User: The target is a putative phage repressor from Enterobacteriaceae: MVQAGAWKEVGYSEVDLSTAETYPCPVPCGEMTYILRVIGDSMIDEYRPGDMIFVDPEVPACHGDDVIALMHDTGETTFKRLIEDGTQRYLKALNPNWPEPYIKINGNCSIIGTVIFSGKPRRYKIKA

The starting design is a 63-residue minibinder: MRSEDVFKFDLEQIVASLRGLTPETLERMRALFTRLLREQGNDPDDIYRRLDAAFDELIRRVQ

Predicted starting complex, target first:
Amino acid sequence: MVQAGAWKEVGYSEVDLSTAETYPCPVPCGEMTYILRVIGDSMIDEYRPGDMIFVDPEVPACHGDDVIALMHDTGETTFKRLIEDGTQRYLKALNPNWPEPYIKINGNCSIIGTVIFSGKPRRYKIKA
Amino acid sequence: MRSEDVFKFDLEQIVASLRGLTPETLERMRALFTRLLREQGNDPDDIYRRLDAAFDELIRRVQ
């Protein structure tokens, strides 16, 4: 999840929006593309915590694509690889140590976007 | 509530990240997410209500 400016931490009425940040998409992308920051390790070592992912909800997901899926029972999202095997689809965690790496897709979730680009922010921390 | 806290973005957090979009684009995004939920066999009404509420709040704030 990428935070634009400081608006998410203090609520909108208390945030100065004149400094909101946006990131240009480095590849051709739809205007509804959204940016998330990886905060877990289910997709290591392809994606590491802190990586930014650019997710386009208008790009249909195919086998081998990495996707954001919304789990219907909790309303939480998960970041996984789409695997199609015959008529069955799965969400796969890439982390080899993930305890249950496959989630069968059977109406229990909806894919809400396909990752079209990812990158690791490289920023030197400025000390006071 | 243990190990399940490893990596979680909820629907409201996804929608909140769309702050940089125009109200017109946000309405199209709402329609797109709604369509994606319907097309993939999604049936829990609670998710649709949460989606609509999150977009309503965001659109009010950016206008």

How does it sit on the target?

Model: All structures and binding effects described here are computed, not measured. The binder's opening loop and first helix lie along a target strand, with backbone hydrogen bonds from F9 to target T77 and from L11 to target G75. Binder I14 and L18 cover target Y34. On helix 2, M29, L32, F33 and L36 meet a hydrophobic patch including target M32, P57 and I112, while Q40 hydrogen-bonds to the backbone of target I111. Farther along, binder P44 and I47 rest against target H72.

User: What does the binder swap T25->K do?

Model: T25, on helix 2, only grazes target E31 and M32. The swap brings a predicted gain, and this variant becomes the running best. K25 lies against E31, so its length and positive charge probably suit that acidic spot.

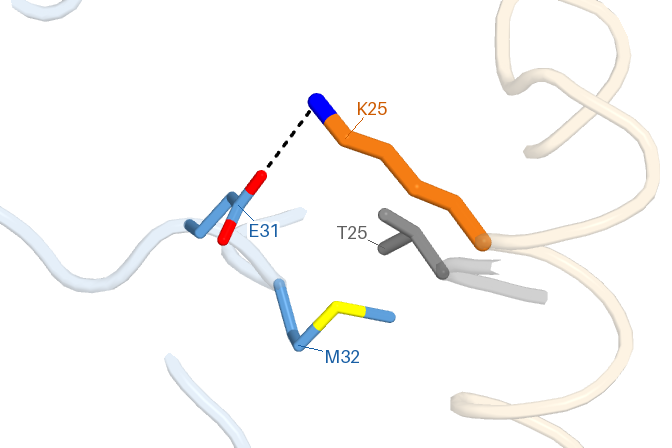
T25->K near target E31 and M32, with the old side chain gray, the new one orange and target residues blue. Each close-up shows one of several predicted models, with close polar atoms joined by dashes; the description keeps to bonds found in a majority of the models.

User: What about L36->E?

Model: L36, on helix 2, rests on target I112. Predicted binding is greatly reduced. E36 makes a backbone hydrogen bond with target S110 but leaves I112, the binder shifts, and its Q40 loses target I111. A charge is probably costly on this hydrophobic patch.

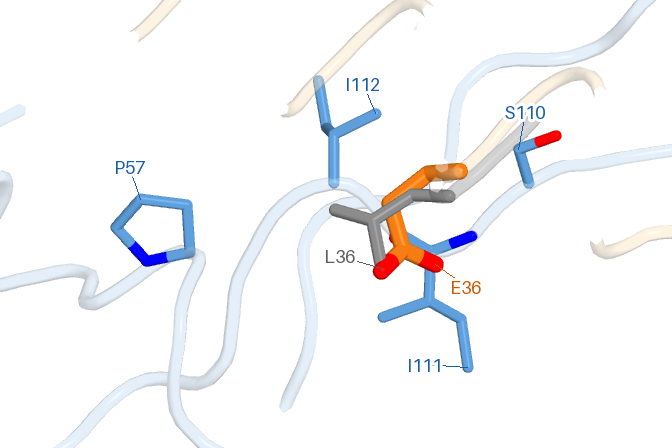
L36->E with target P57, S110, I111 and I112.

User: And F9->L, I14->L and M29->N together?

Model: Loop residue F9 touches target L36 and I39, I14 on helix 1 touches target L36 and T77, and M29 on helix 2 touches target M32 and P57. The predicted loss is large. No reliable bound arrangement emerges, so contacts cannot explain it, and no single swap can be blamed.

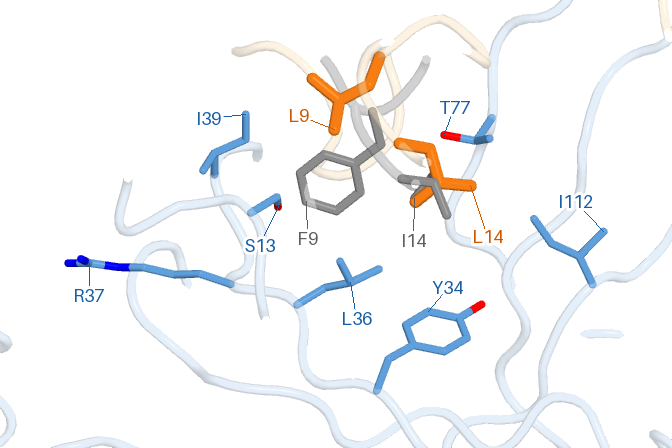
F9->L and I14->L with target Y34, L36, I39 and T77.

User: How does R2->K fare?

Model: R2, in the opening loop, brushes target D41 and N97. Predicted binding is essentially unchanged, so R2 stays. K2 finds no lasting partner, suggesting that this position contributes little.

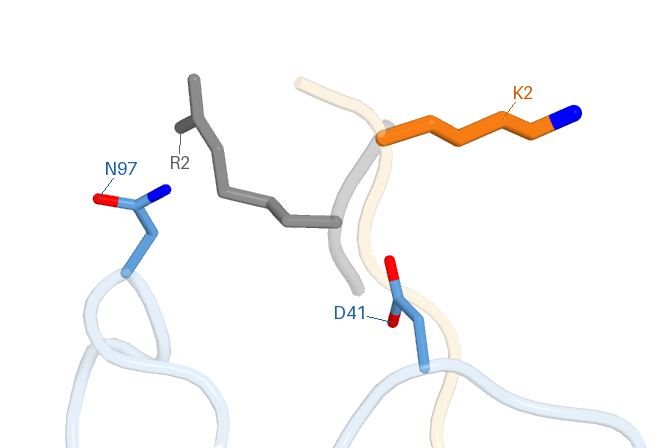
R2->K with target D41 and N97.

User: And its neighbor, M1->R?

Model: M1, at the chain's tip, has no stable contact with the target. The variant comes out about level in the prediction and is set aside. R1 is just as unengaged, which probably explains the tolerance.

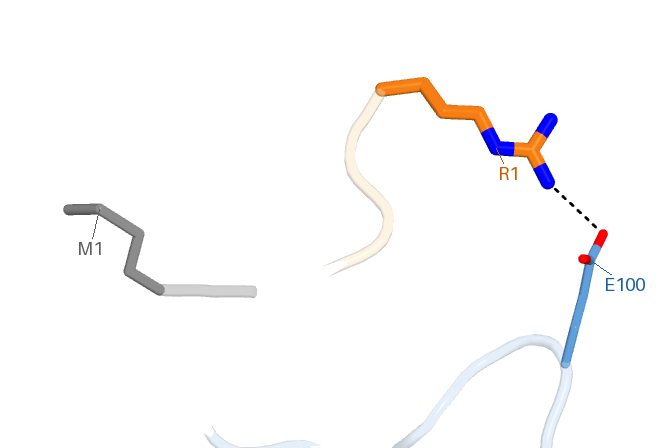
M1->R near target E100, with the old binder laid onto the new pose.

User: What happens with L36->M?

Model: This replaces the binder leucine on target I112. The swap is expected to reduce affinity. M36 keeps I112 and also reaches target P57, so the contacts alone don't explain the loss. Branched leucine may fit more snugly than flexible methionine.

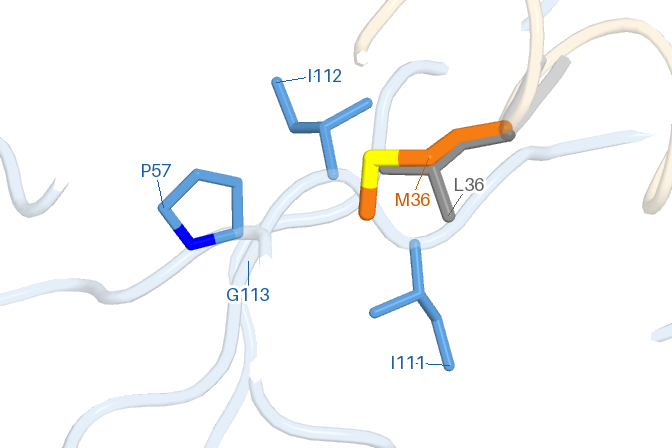
L36->M with target P57, I111, I112 and G113.

User: What about L37->H?

Model: L37, on helix 2, sits against target L70. This variant comes out behind in the prediction. H37 trades that contact for hydrogen bonds to target H72 and S110, while binder I47 loses H72. The polar bonds apparently don't repay the lost packing.

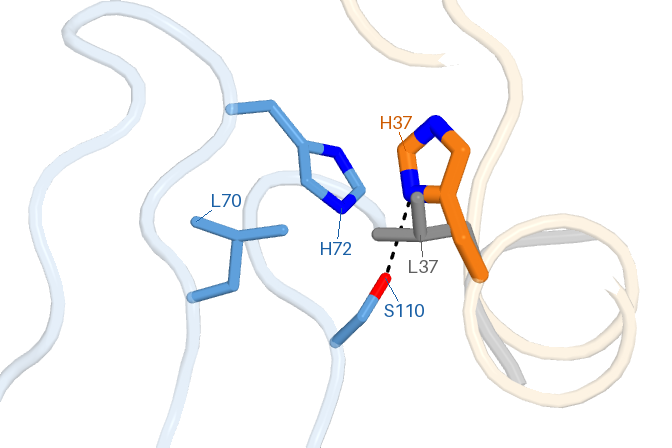
L37->H with target L70, H72 and S110.

User: And D43->P?

Model: D43, in the loop between helices 2 and 3, has no regular target partner. Predicted binding is greatly improved, and P43 joins K25 in the running best. The proline settles against target H72, the pose shifts, and binder K8 forms a salt bridge with target E76. Proline may both stiffen the loop and offer the histidine ring a nonpolar surface.

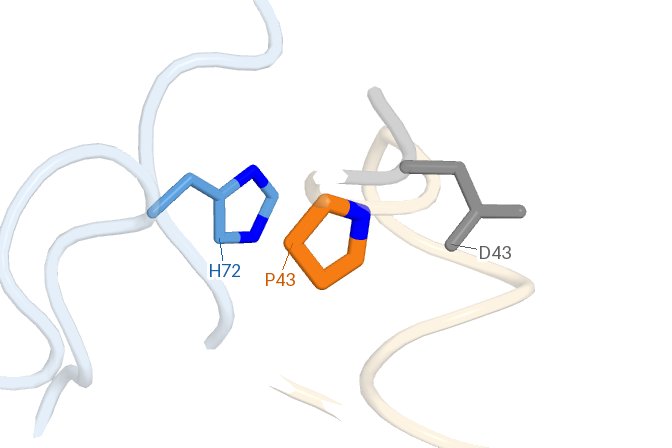
D43->P with target H72.

User: How do L11->Y, L36->A and P43->Y fare together?

Model: L11, on helix 1, touches target L70 and bonds to G75; binder L36 touches target I112, and P43 touches target H72. The variant falls far behind in the prediction. Both tyrosines keep the old partners, but A36 leaves I112 and binder Q40 loses target I111 as the pose moves. That echoes L36->E and hints at position 36, though the swaps aren't separated.

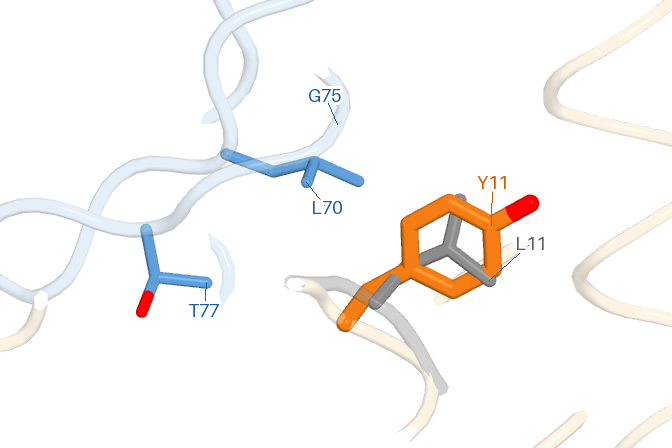
L11->Y with target L70, G75 and T77.

User: What does E4->Q do?

Model: E4, in the opening loop, makes no persistent target contact. Expected affinity hardly moves, and E4 stays. Q4 also remains free, so the charge here seems unimportant.

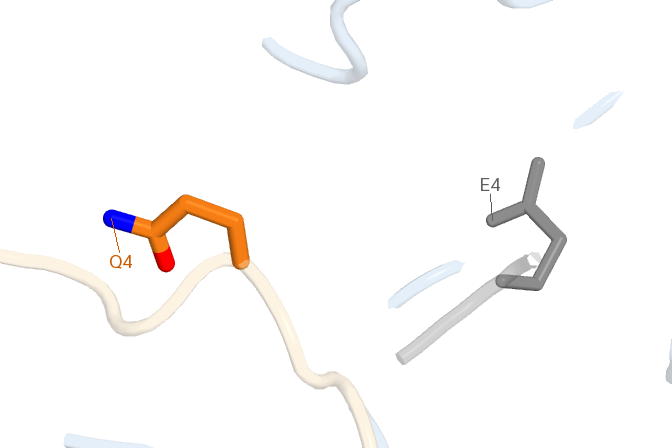
E4->Q, with the old binder laid onto the new pose and no target residue close enough to draw.

User: And Q40->T?

Model: Q40, on helix 2, lies against target S110 and I111 and hydrogen-bonds to the I111 backbone. The result is a large predicted loss. T40 bonds to S110 but loses I111, and binder K8 parts from target E76. Threonine is probably too short to supply glutamine's hydrogen bond.

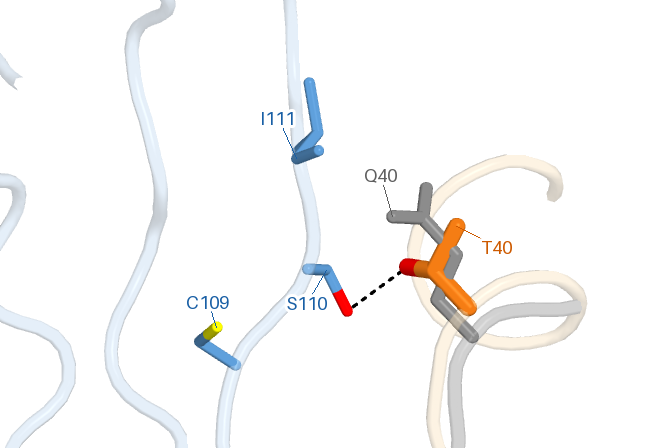
Q40->T with target C109, S110 and I111.

User: What about V6->G?

Model: V6, in the opening loop, has no steady hold on the target. Predicted binding is about the same, so the swap isn't kept. The pose shifts and G6 skims target I39, S42 and W98, probably too lightly to matter.

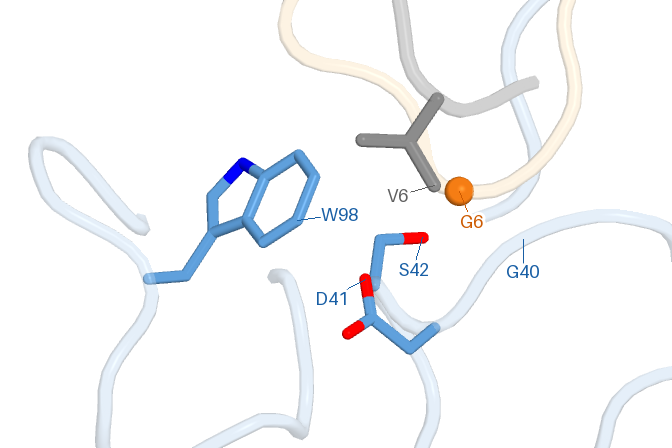
V6->G with target G40, D41, S42 and W98.

User: What happens with E4->M, L11->E and L21->H?

Model: E4 is free, L11 holds target L70 and G75, and loop residue L21 grazes target M32. Together the swaps are expected to reduce affinity. M4 brushes target W98, E11 and H21 lack stable contacts, and binder F9 loses its hydrogen bonds to target T77 in a shifted pose. Losing L11 is a plausible cause, though not isolated here.

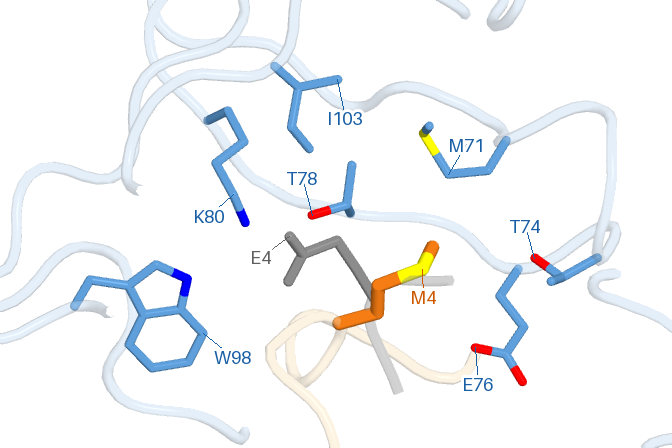
E4->M with target E76, T78, K80 and W98.

User: And L11->G alone?

Model: L11 puts its side chain on target L70 and bonds through its backbone to target G75. Predicted binding is reduced. G11 keeps neither contact, the binder moves, and its F9 again loses the bonds to target T77. A bulky hydrophobic side chain here probably holds the neighboring backbone against the target strand.

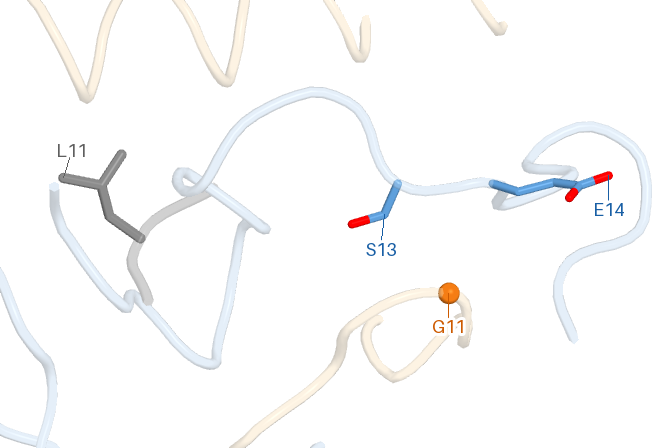
L11->G near target S13 and E14, with the old binder laid onto the new pose.

User: How does Q40->E fare?

Model: Q40 touches target S110 and bonds to the backbone of I111. The prediction puts this variant behind the running best. In a shifted pose, E40 gains a salt bridge with target R89 and a backbone hydrogen bond with H72, but loses I111. Glutamate has glutamine's length without its hydrogen-bond donor, which may be what this site needs.

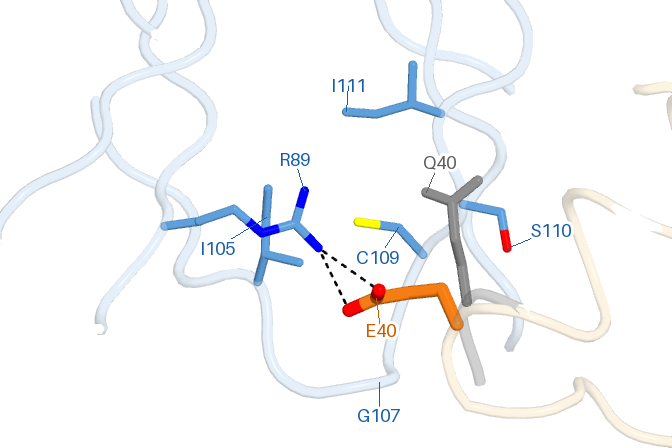
Q40->E with target R89, S110 and I111.

User: What about F9->L alone?

Model: In the running best, F9 lies against target W7, L36 and I39 and pairs its backbone with target T77. Predicted binding is roughly unchanged, and the swap isn't carried forward. L9 gives up the packing but keeps the hydrogen bonds, suggesting that the backbone matters more than the ring.

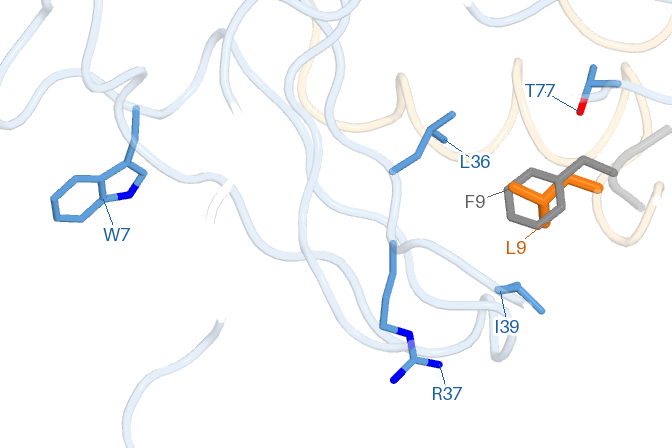
F9->L with target W7, L36, I39 and T77.

User: And F9->M, P43->V and P44->Q together?

Model: F9 has those same partners, and both loop prolines rest on target H72. This is a predicted loss. M9 keeps target L36 and T77, and V43 keeps H72, but Q44 only grazes it. As the pose shifts, binder Q40 loses its bond to target I111. A loop without its prolines may position helix 2 less well, though no swap is isolated.

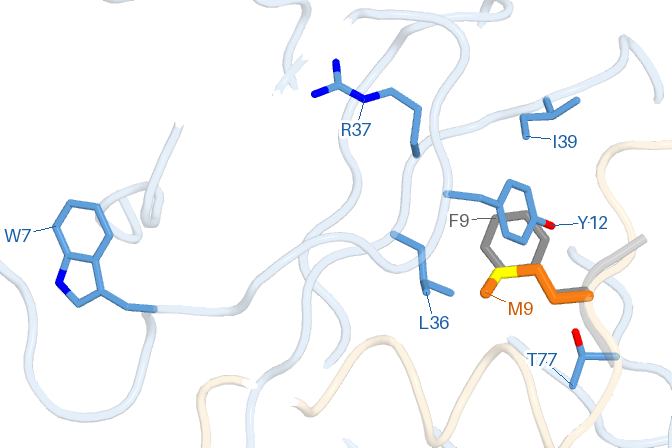
F9->M with target W7, L36, I39 and T77.

User: What do K8->E, F9->G and L21->M do?

Model: Loop residue K8 forms a salt bridge with target E76, F9 touches target W7, L36 and I39 and bonds to T77, and L21 brushes target M32. The variant comes out ahead in the prediction and becomes the running best. G9 keeps the backbone pairing with T77, E8 skims target I39, and M21 lightly touches target M32, T33 and Y34. The pose shifts, bringing binder F7 onto T77. Glycine may let the loop settle differently, but the contacts don't clearly explain the gain, and the credit belongs to the combination.

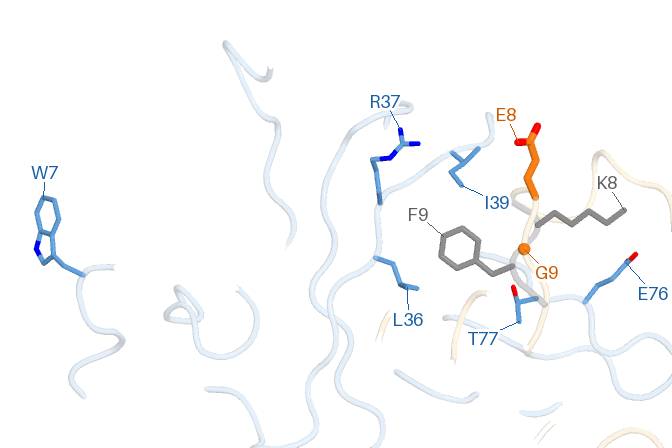
F9->G and K8->E with target W7, L36, I39, E76 and T77.

User: Which design is best overall?

Model: The one carrying K8->E, F9->G, L21->M, T25->K and D43->P. Its predicted binding is far better than the start's, and its interface is modelled confidently. Its sequence is: MRSEDVFEGDLEQIVASLRGMTPEKLERMRALFTRLLREQGNPPDDIYRRLDAAFDELIRRVQ

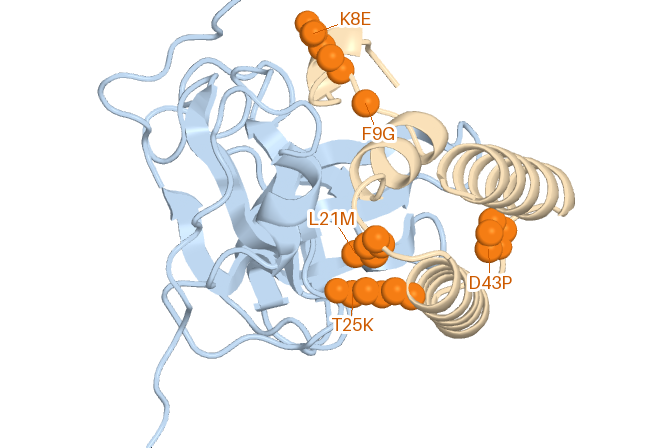
The whole final complex, with the target pale blue, the binder pale orange and side chains that differ from the start as orange spheres.

User: What does this target want from a binder?

Model: The predictions favor backbone pairing from binder positions 9 and 11 to target T77 and G75. Position 9 can do without a large side chain, whereas position 11 appears to need a hydrophobic one on target L70. Nonpolar F7, I14, L18, M29, L32 and F33 supply further packing, though none is varied alone.

On helix 2, they favor lysine at 25 near target E31 and M32, leucine at 36 on target I112, leucine over histidine at 37, and glutamine at 40 to reach the backbone of target I111. In the following loop, they favor proline at 43, beside P44, against target H72.

Swaps at binder positions 1, 2, 4 and 6 make little predicted difference. The changes to avoid are glutamate or methionine at 36, a shorter or acidic residue at 40, and removal of the side chain at 11. At 36, 37 and 40, new polar contacts do not make up for the ones they displace in the predictions.